An aspartate, perched beside a lysine where a β-strand gave way to a loop, was the most distinctive residue of this site on the target, large ribosomal subunit protein bL21 from Gloeobacter violaceus.

The target had this sequence: MVYAIVETGGKQVLVQPGRFYDVELLALDVEAALTFDKVLLVRHEGGAVVGRPTVEGAAVQGRILQHGKAAKVTVYKMRPKKGYRRKKGHRQRFTRVMIESIDFEGRSFTAEAKAEAVSST

The starting binder was a nanobody (VHH) with this sequence: EVQVVESGGGLVQPGGSLRLSCAASGFTSSFSDYAVAWYRQAPGNQHERVAIIYSNGITNYRDSVKGRFTISRDNAKNTGYLQMNSLKSEDTAVYYCATQPSVLAPDYQTHSYWGQGTQVTVSS

Structure prediction before any mutation:
Amino acid sequence: MVYAIVETGGKQVLVQPGRFYDVELLALDVEAALTFDKVLLVRHEGGAVVGRPTVEGAAVQGRILQHGKAAKVTVYKMRPKKGYRRKKGHRQRFTRVMIESIDFEGRSFTAEAKAEAVSST
Amino acid sequence: EVQVVESGGGLVQPGGSLRLSCAASGFTSSFSDYAVAWYRQAPGNQHERVAIIYSNGITNYRDSVKGRFTISRDNAKNTGYLQMNSLKSEDTAVYYCATQPSVLAPDYQTHSYWGQGTQVTVSS
Repeated sequence: MVYAIVETGGKQVLVQPGRFYDVELLALDVEAALTFDKVLLVRHEGGAVVGRPTVEGAAVQGRILQHGKAAKVTVYKMRPKKGYRRKKGHRQRFTRVMIESIDFEGRSFTAEAKAEAVSST
Repeated sequence: EVQVVESGGGLVQPGGSLRLSCAASGFTSSFSDYAVAWYRQAPGNQHERVAIIYSNGITNYRDSVKGRFTISRDNAKNTGYLQMNSLKSEDTAVYYCATQPSVLAPDYQTHSYWGQGTQVTVSS
């Protein structure tokens, strides 16, 4: 399993190649490419590398999928519908980012690398 | 106004070489805070990353081009380069240069810039 921990918006996010994640809102257009330069840990088949405070030689590339507001979560608590009409009004803005690669020491870990691991029969 | 312009594409025989350039004009003084990436798209295919050079100097390549392509940059000239050697017919595509900001850049200007592409055709 390959993953990295990146810091964005003051938060740490564990990411894997080929998966998307919702992060603090980013001021980038949909489909824009971006990089995460603050990598705190990289785990790959050879082990884990922990940053001091960051992992040298590591970077993560992503792509913006969409921006949105979080769903109202209080409805799930199943309170009477009367409370349902009283909107509290807080919906956290977010950006959905596809993780395209984790690049480390001349290696690029992508969803393609996961497909190779499955080919052994 | 920032512009990114690719150049250096063309028609070449298999086994040949081309050097692509990615010139940023009107770019801010923070060019060194951007990654430079080369993408390509062949007809009927999705865009794919060919190579990237990050602001910290790390480079990475698509497996199919490792050992044949070399990415570099000259921050004093706001320019990125892609040296393409031992070209194959499957390298035929429109090549795009992109500048990609870090989400941790110290200024609040987080915008990626793309060129319009340069055609590379490898055929006998």

All structures and binding outcomes here were computed, and none was measured. Numbering ran sequentially along each chain and followed no antibody scheme. Each design carried one mutation and was ranked against the template, meaning the best design up to that point.

The series began with Y54R, which exchanged Tyr54 in the binder's CDR2 loop for a long, positively charged arginine. The starting nanobody had no reliable placement on the target, so the tyrosine's partners were unknown. Introduced into the template, Y54R produced a loss in predicted binding. The variant could not be placed reliably either, leaving no contacts to explain the result.

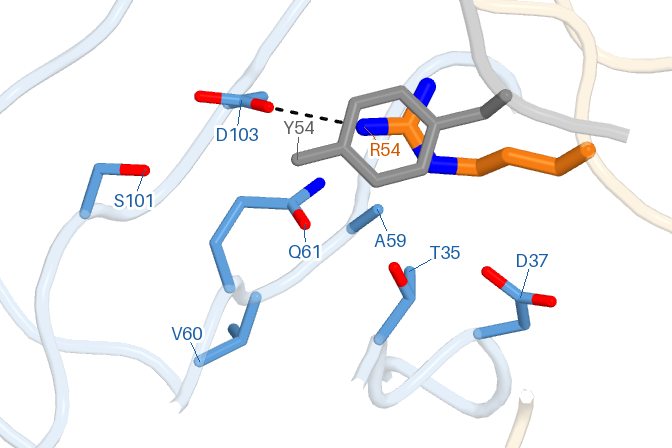
Y54R is shown with the old side chain in gray, the new one in orange, and target residues including Thr35, Ala59 and Asp103 in blue. Dashes in these pictures mark polar contacts in a single prediction; the text follows the consensus of the predictions, so the two can differ.

Y54N replaced the same tyrosine with asparagine, a small, neutral amide. This mutation loosened modelled binding. The pose stayed uncertain, although the result suggested that an ability to form hydrogen bonds was not enough to stand in for tyrosine.

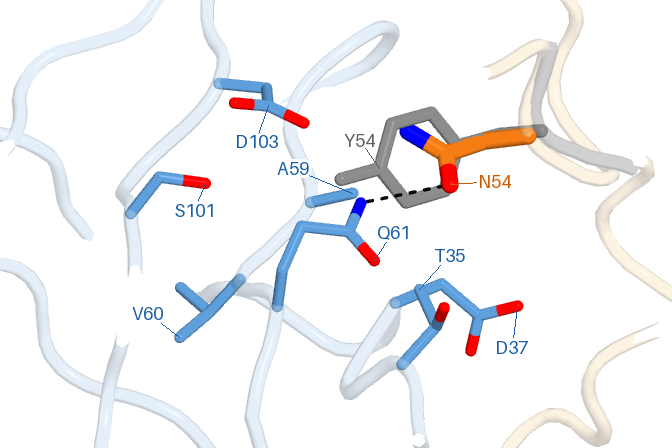
Y54N is shown near target Thr35, Ala59 and Asp103.

Y54H kept an aromatic ring at that position, in the smaller and more polar form of histidine. Basically, it pushed predicted binding downward. Again there were no trustworthy contacts, but the substitutions together hinted that tyrosine's particular size and hydroxyl mattered. Tyr54 stayed.

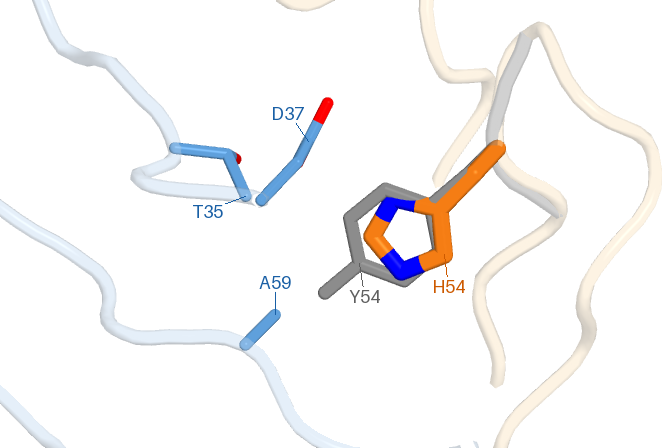
Y54H is shown near target Thr35, Asp37 and Ala59, with the old binder laid onto the new pose.

In the binder's CDR3 loop, S102H put histidine in place of Ser102, whose partners were likewise unknown. It produced a loss in computed binding. With the pose still unresolved, the cause remained open, and the serine was kept.

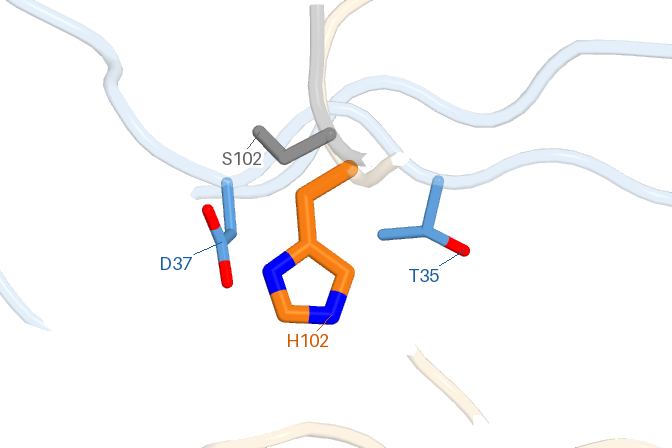
S102H is shown near target Thr35 and Asp37, with the old binder laid onto the new pose.

L104S changed CDR3's Leu104, a greasy side chain with no assignable contacts, to a small, polar serine. Engineered into the template, the mutation tightened predicted binding greatly. The nanobody now took a well-defined pose, in which Ser104 hydrogen-bonded to the target's loop aspartate, Asp37, and rested against the neighboring Lys38. A hydroxyl probably suited this charged loop better than leucine, which could shield it from water while offering no hydrogen bond in return. This design became the template.

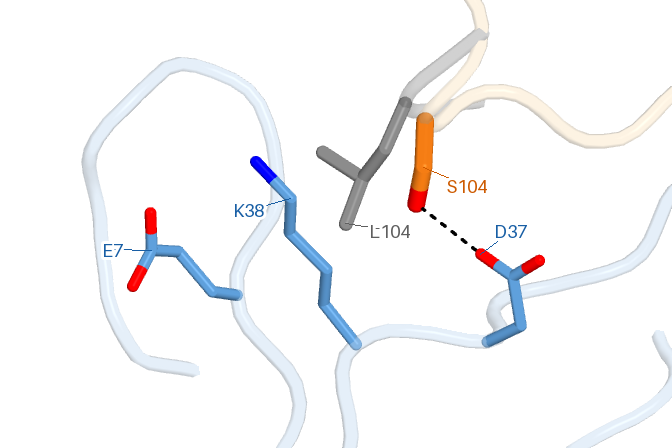
L104S is shown near target Glu7, Asp37 and Lys38.

P101Y put tyrosine in place of CDR3's Pro101, which lay against target Leu28 and used its backbone to hydrogen-bond with both the backbone and side chain of target Thr35. The mutation pushed predicted binding sharply downward, and the complex no longer had a dependable pose. Proline restricts backbone rotation, so it may have held the loop in shape for pairing with the target strand, and tyrosine may also have been too large. Pro101 stayed.

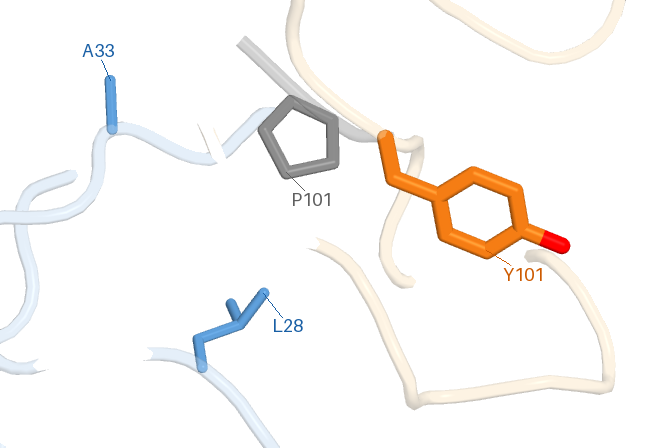
P101Y is shown near target Leu28 and Ala33.

S102L substituted leucine for the binder's Ser102, which in this template hydrogen-bonded to target Asp37. It produced a large loss in modelled binding. No reliable pose remained, but leucine could not have made that bond and would probably have put hydrocarbon beside a carboxylate. Since histidine had also ranked lower here, limited room was another plausible factor. The template was unchanged.

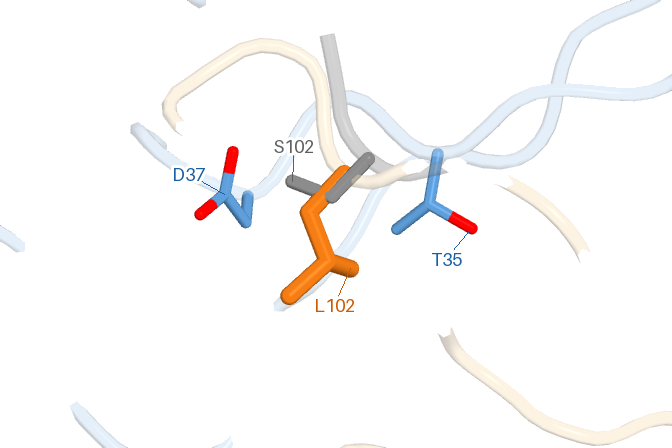
S102L is shown near target Thr35 and Asp37.

Further along CDR3, T110Y replaced Thr110, which sat against target Ala27 and shared a backbone hydrogen bond with target Asp29. The mutation loosened predicted binding severely. Tyr110 gave up those contacts and leaned on target Leu26, while the binder's Tyr108 lost its packing against target Ala27 and Leu28 and its hydrogen bond to the Ala27 backbone. The bulky ring seemed to have pried this stretch away from the target loop, so Thr110 was retained.

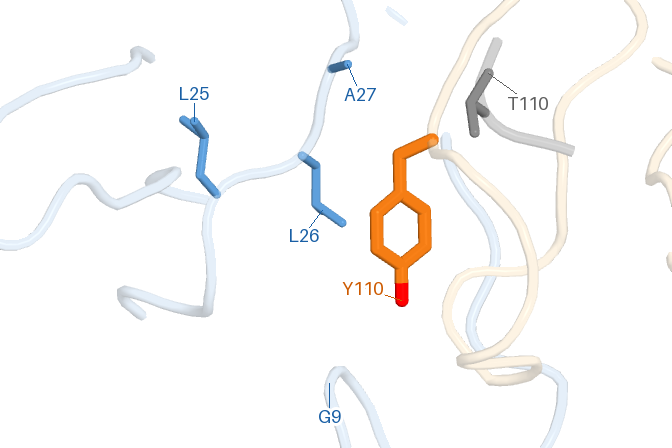
T110Y is shown near target Leu25, Leu26 and Ala27, with the old binder laid onto the new pose.

Q100I placed isoleucine at CDR3's Gln100, which touched target Ala33 and hydrogen-bonded to target Gln61. Basically, it pushed computed binding upward. Ile100 gave up the hydrogen bond but lay along target Ala33, Leu34 and Thr35, and the binder's Ser104 shifted its bond from the side chain of target Asp37 to that residue's backbone. Broader packing by a β-branched, nonpolar side chain, a type well suited to extended strands, probably outweighed the lost polar contact. The template now carried both L104S and Q100I.

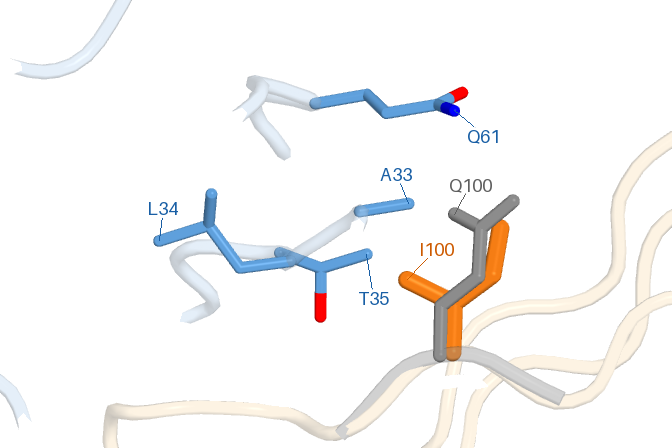
Q100I is shown near target Ala33, Leu34, Thr35 and Gln61.

I100R then replaced that isoleucine, with its contacts from target Ala33 to Thr35, with arginine. Introduced into the template, it produced a large loss in predicted binding, and the nanobody's placement became uncertain. A long, charged side chain was presumably a poor match for a surface that had favored compact hydrocarbon over polar glutamine. Ile100 stayed.

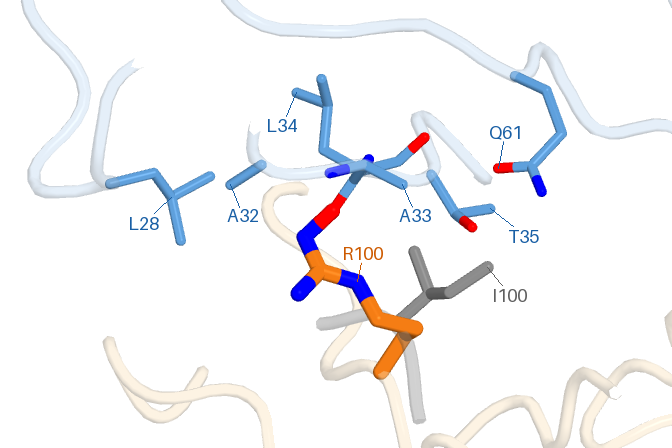
I100R is shown near target Ala33, Leu34, Thr35 and Gln61.

Back in CDR2, I58T changed Ile58, which rested on target Gly57 and Ala58, to threonine. The mutation left modelled binding about the same. Thr58 kept that packing and added a hydrogen bond to the backbone of target Ala58, while the binder's Asn56 gained contacts with target Asp37 and Ala58. However, binder Asn60 came away from target Gly106, and binder Ser112 stopped packing against target Ala33. The gains and losses apparently cancelled, and the template kept Ile58.

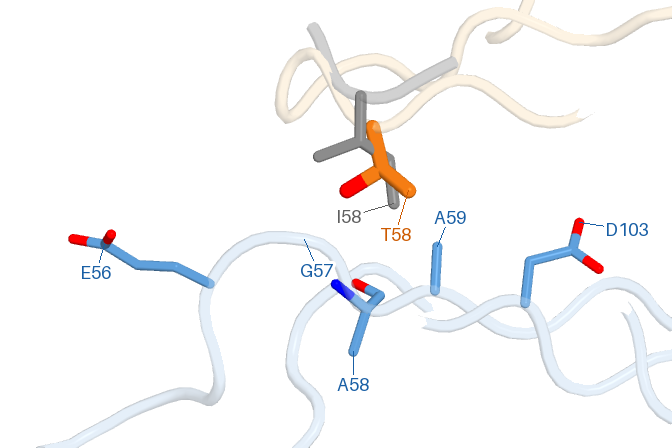
I58T is shown near target Gly57, Ala58 and Ala59.

H111Y exchanged CDR3's His111, a hydrogen-bond partner of target Asp29, for tyrosine. It pushed predicted binding downward. Tyr111 only grazed target Leu28 and Asp29, and the binder's Tyr108 lost its packing against that leucine. Histidine's ring nitrogen probably met the carboxylate at a distance and angle that tyrosine's more distant hydroxyl could not match. His111 was kept.

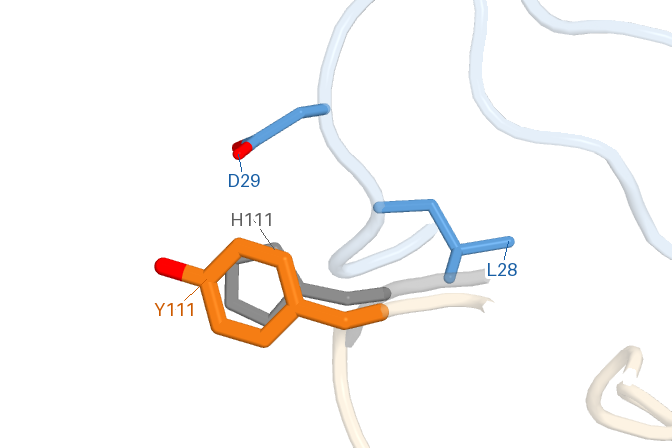
H111Y is shown near target Leu28 and Asp29.

Q109G removed the side chain of CDR3's Gln109, which made only glancing contact with target Ala27 and Leu28. Introduced into the template, it produced a gain in computed binding. Gly109 merely brushed target Leu28, and the binder's Pro101 lost its bond to the side chain of target Thr35, so the contacts did not explain the gain. One possibility was that glycine allowed a more comfortable turn between binder Tyr108 and Thr110. Q109G was carried forward.

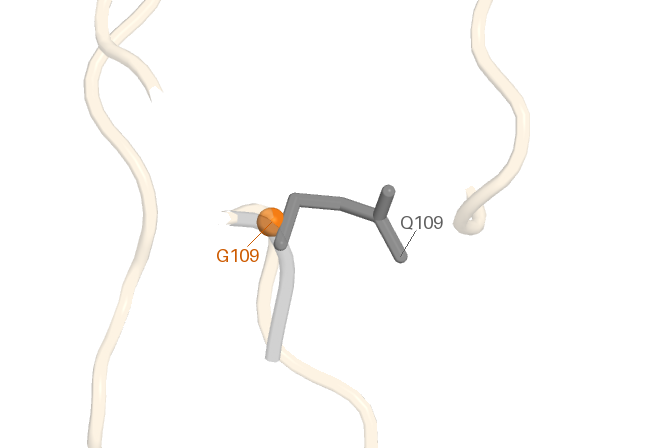
Q109G is shown with no target residue close enough to be drawn.

V103L enlarged CDR3's Val103, which nestled among target Leu26, Leu34 and Phe36 and paired its backbone with that of target Thr35. Engineered into the template, the mutation loosened predicted binding. Leu103 kept the same partners, binder Pro101 regained its bond to target Thr35, and binder Ser112 picked up target Ala32. These contacts did not account for the loss, though valine's shorter, β-branched shape may have fitted with less strain. Val103 stayed.

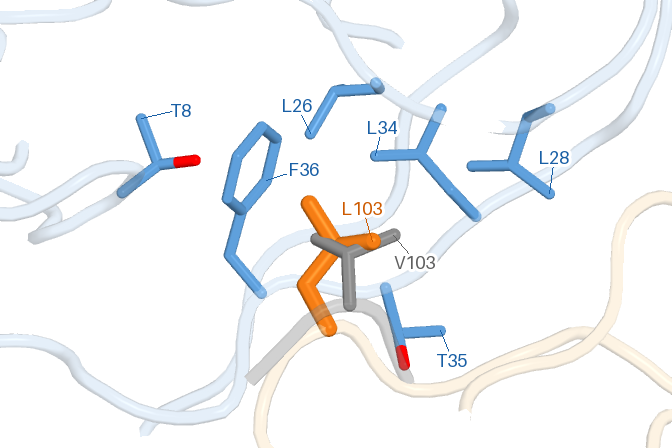
V103L is shown near target Leu26, Leu34, Thr35 and Phe36.

S102G stripped the binder's Ser102 of the side chain that hydrogen-bonded to target Asp37. Basically, it pushed modelled binding downward. Gly102 scarcely reached target Thr35 and Asp37, and the binder's Ser55 also lost its bond to the aspartate. Binder Ser104 switched its bond from the aspartate's backbone to its side chain and stopped packing against it. With histidine, leucine and glycine each ranked below serine, the position appeared to need both small size and a hydroxyl. The template was unchanged.

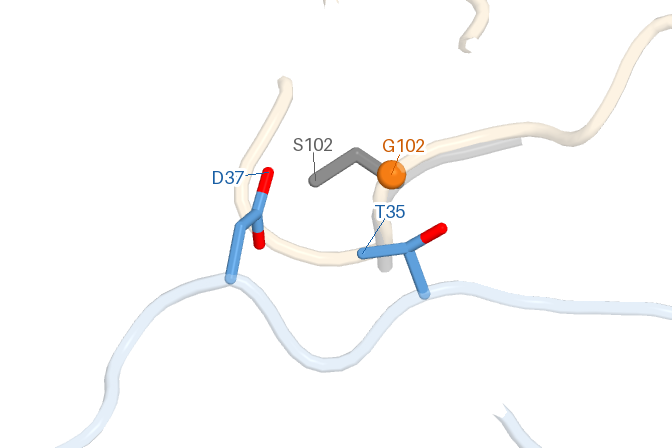
S102G is shown near target Thr35 and Asp37.

The best design overall combined Q100I, L104S and Q109G. Its predicted binding ranked far above that of the start, and its interface was modelled with confidence.

It had this sequence: EVQVVESGGGLVQPGGSLRLSCAASGFTSSFSDYAVAWYRQAPGNQHERVAIIYSNGITNYRDSVKGRFTISRDNAKNTGYLQMNSLKSEDTAVYYCATIPSVSAPDYGTHSYWGQGTQVTVSS

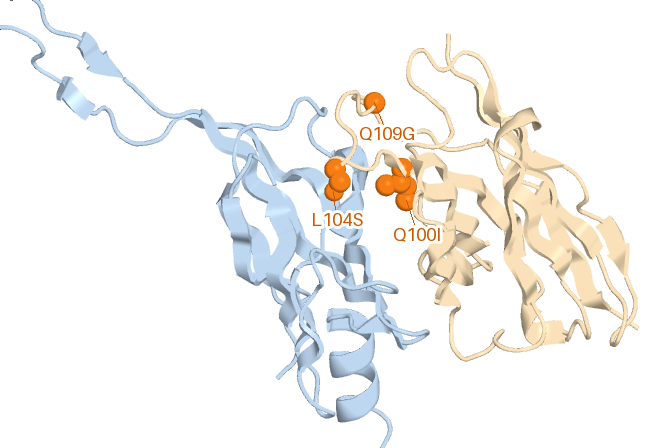
The whole final complex is shown with the target in pale blue, the binder in pale orange, and the side chains that differ from the start as orange spheres.

Taken together, the predictions favored a binder whose CDR3 lay along the target strand from Ala33 to Phe36. That arrangement called for compact, nonpolar binder residues: Ile100 against the strand, and Pro101 and Val103 pairing with the backbone of target Thr35. Around target Asp37, they favored small hydroxyl side chains, supplied by binder Ser55, Ser102 and Ser104. The target loop from Ala27 to Asp29 was held by binder Tyr108, Thr110 and His111, with glycine preferred to glutamine at position 109.

Outside CDR3, the binder's Tyr54 lay against target Thr35 and Ala59 and hydrogen-bonded to target Asp103 in the final model, which may explain why it outranked its replacements. Binder position 58 accepted either isoleucine or threonine. Framework residues Tyr39 and Arg49 bonded to target Gln61, and Arg49 formed a salt bridge with target Asp103, though neither was varied.

Within the binder, the predictions argued against arginine at position 100, leucine at 102, 103 or 104, tyrosine at 101, 110 or 111, and removal of the hydroxyl at 102. Above all, they favored snug hydrocarbon along the target's strand and small hydrogen-bond donors beside its loop aspartate.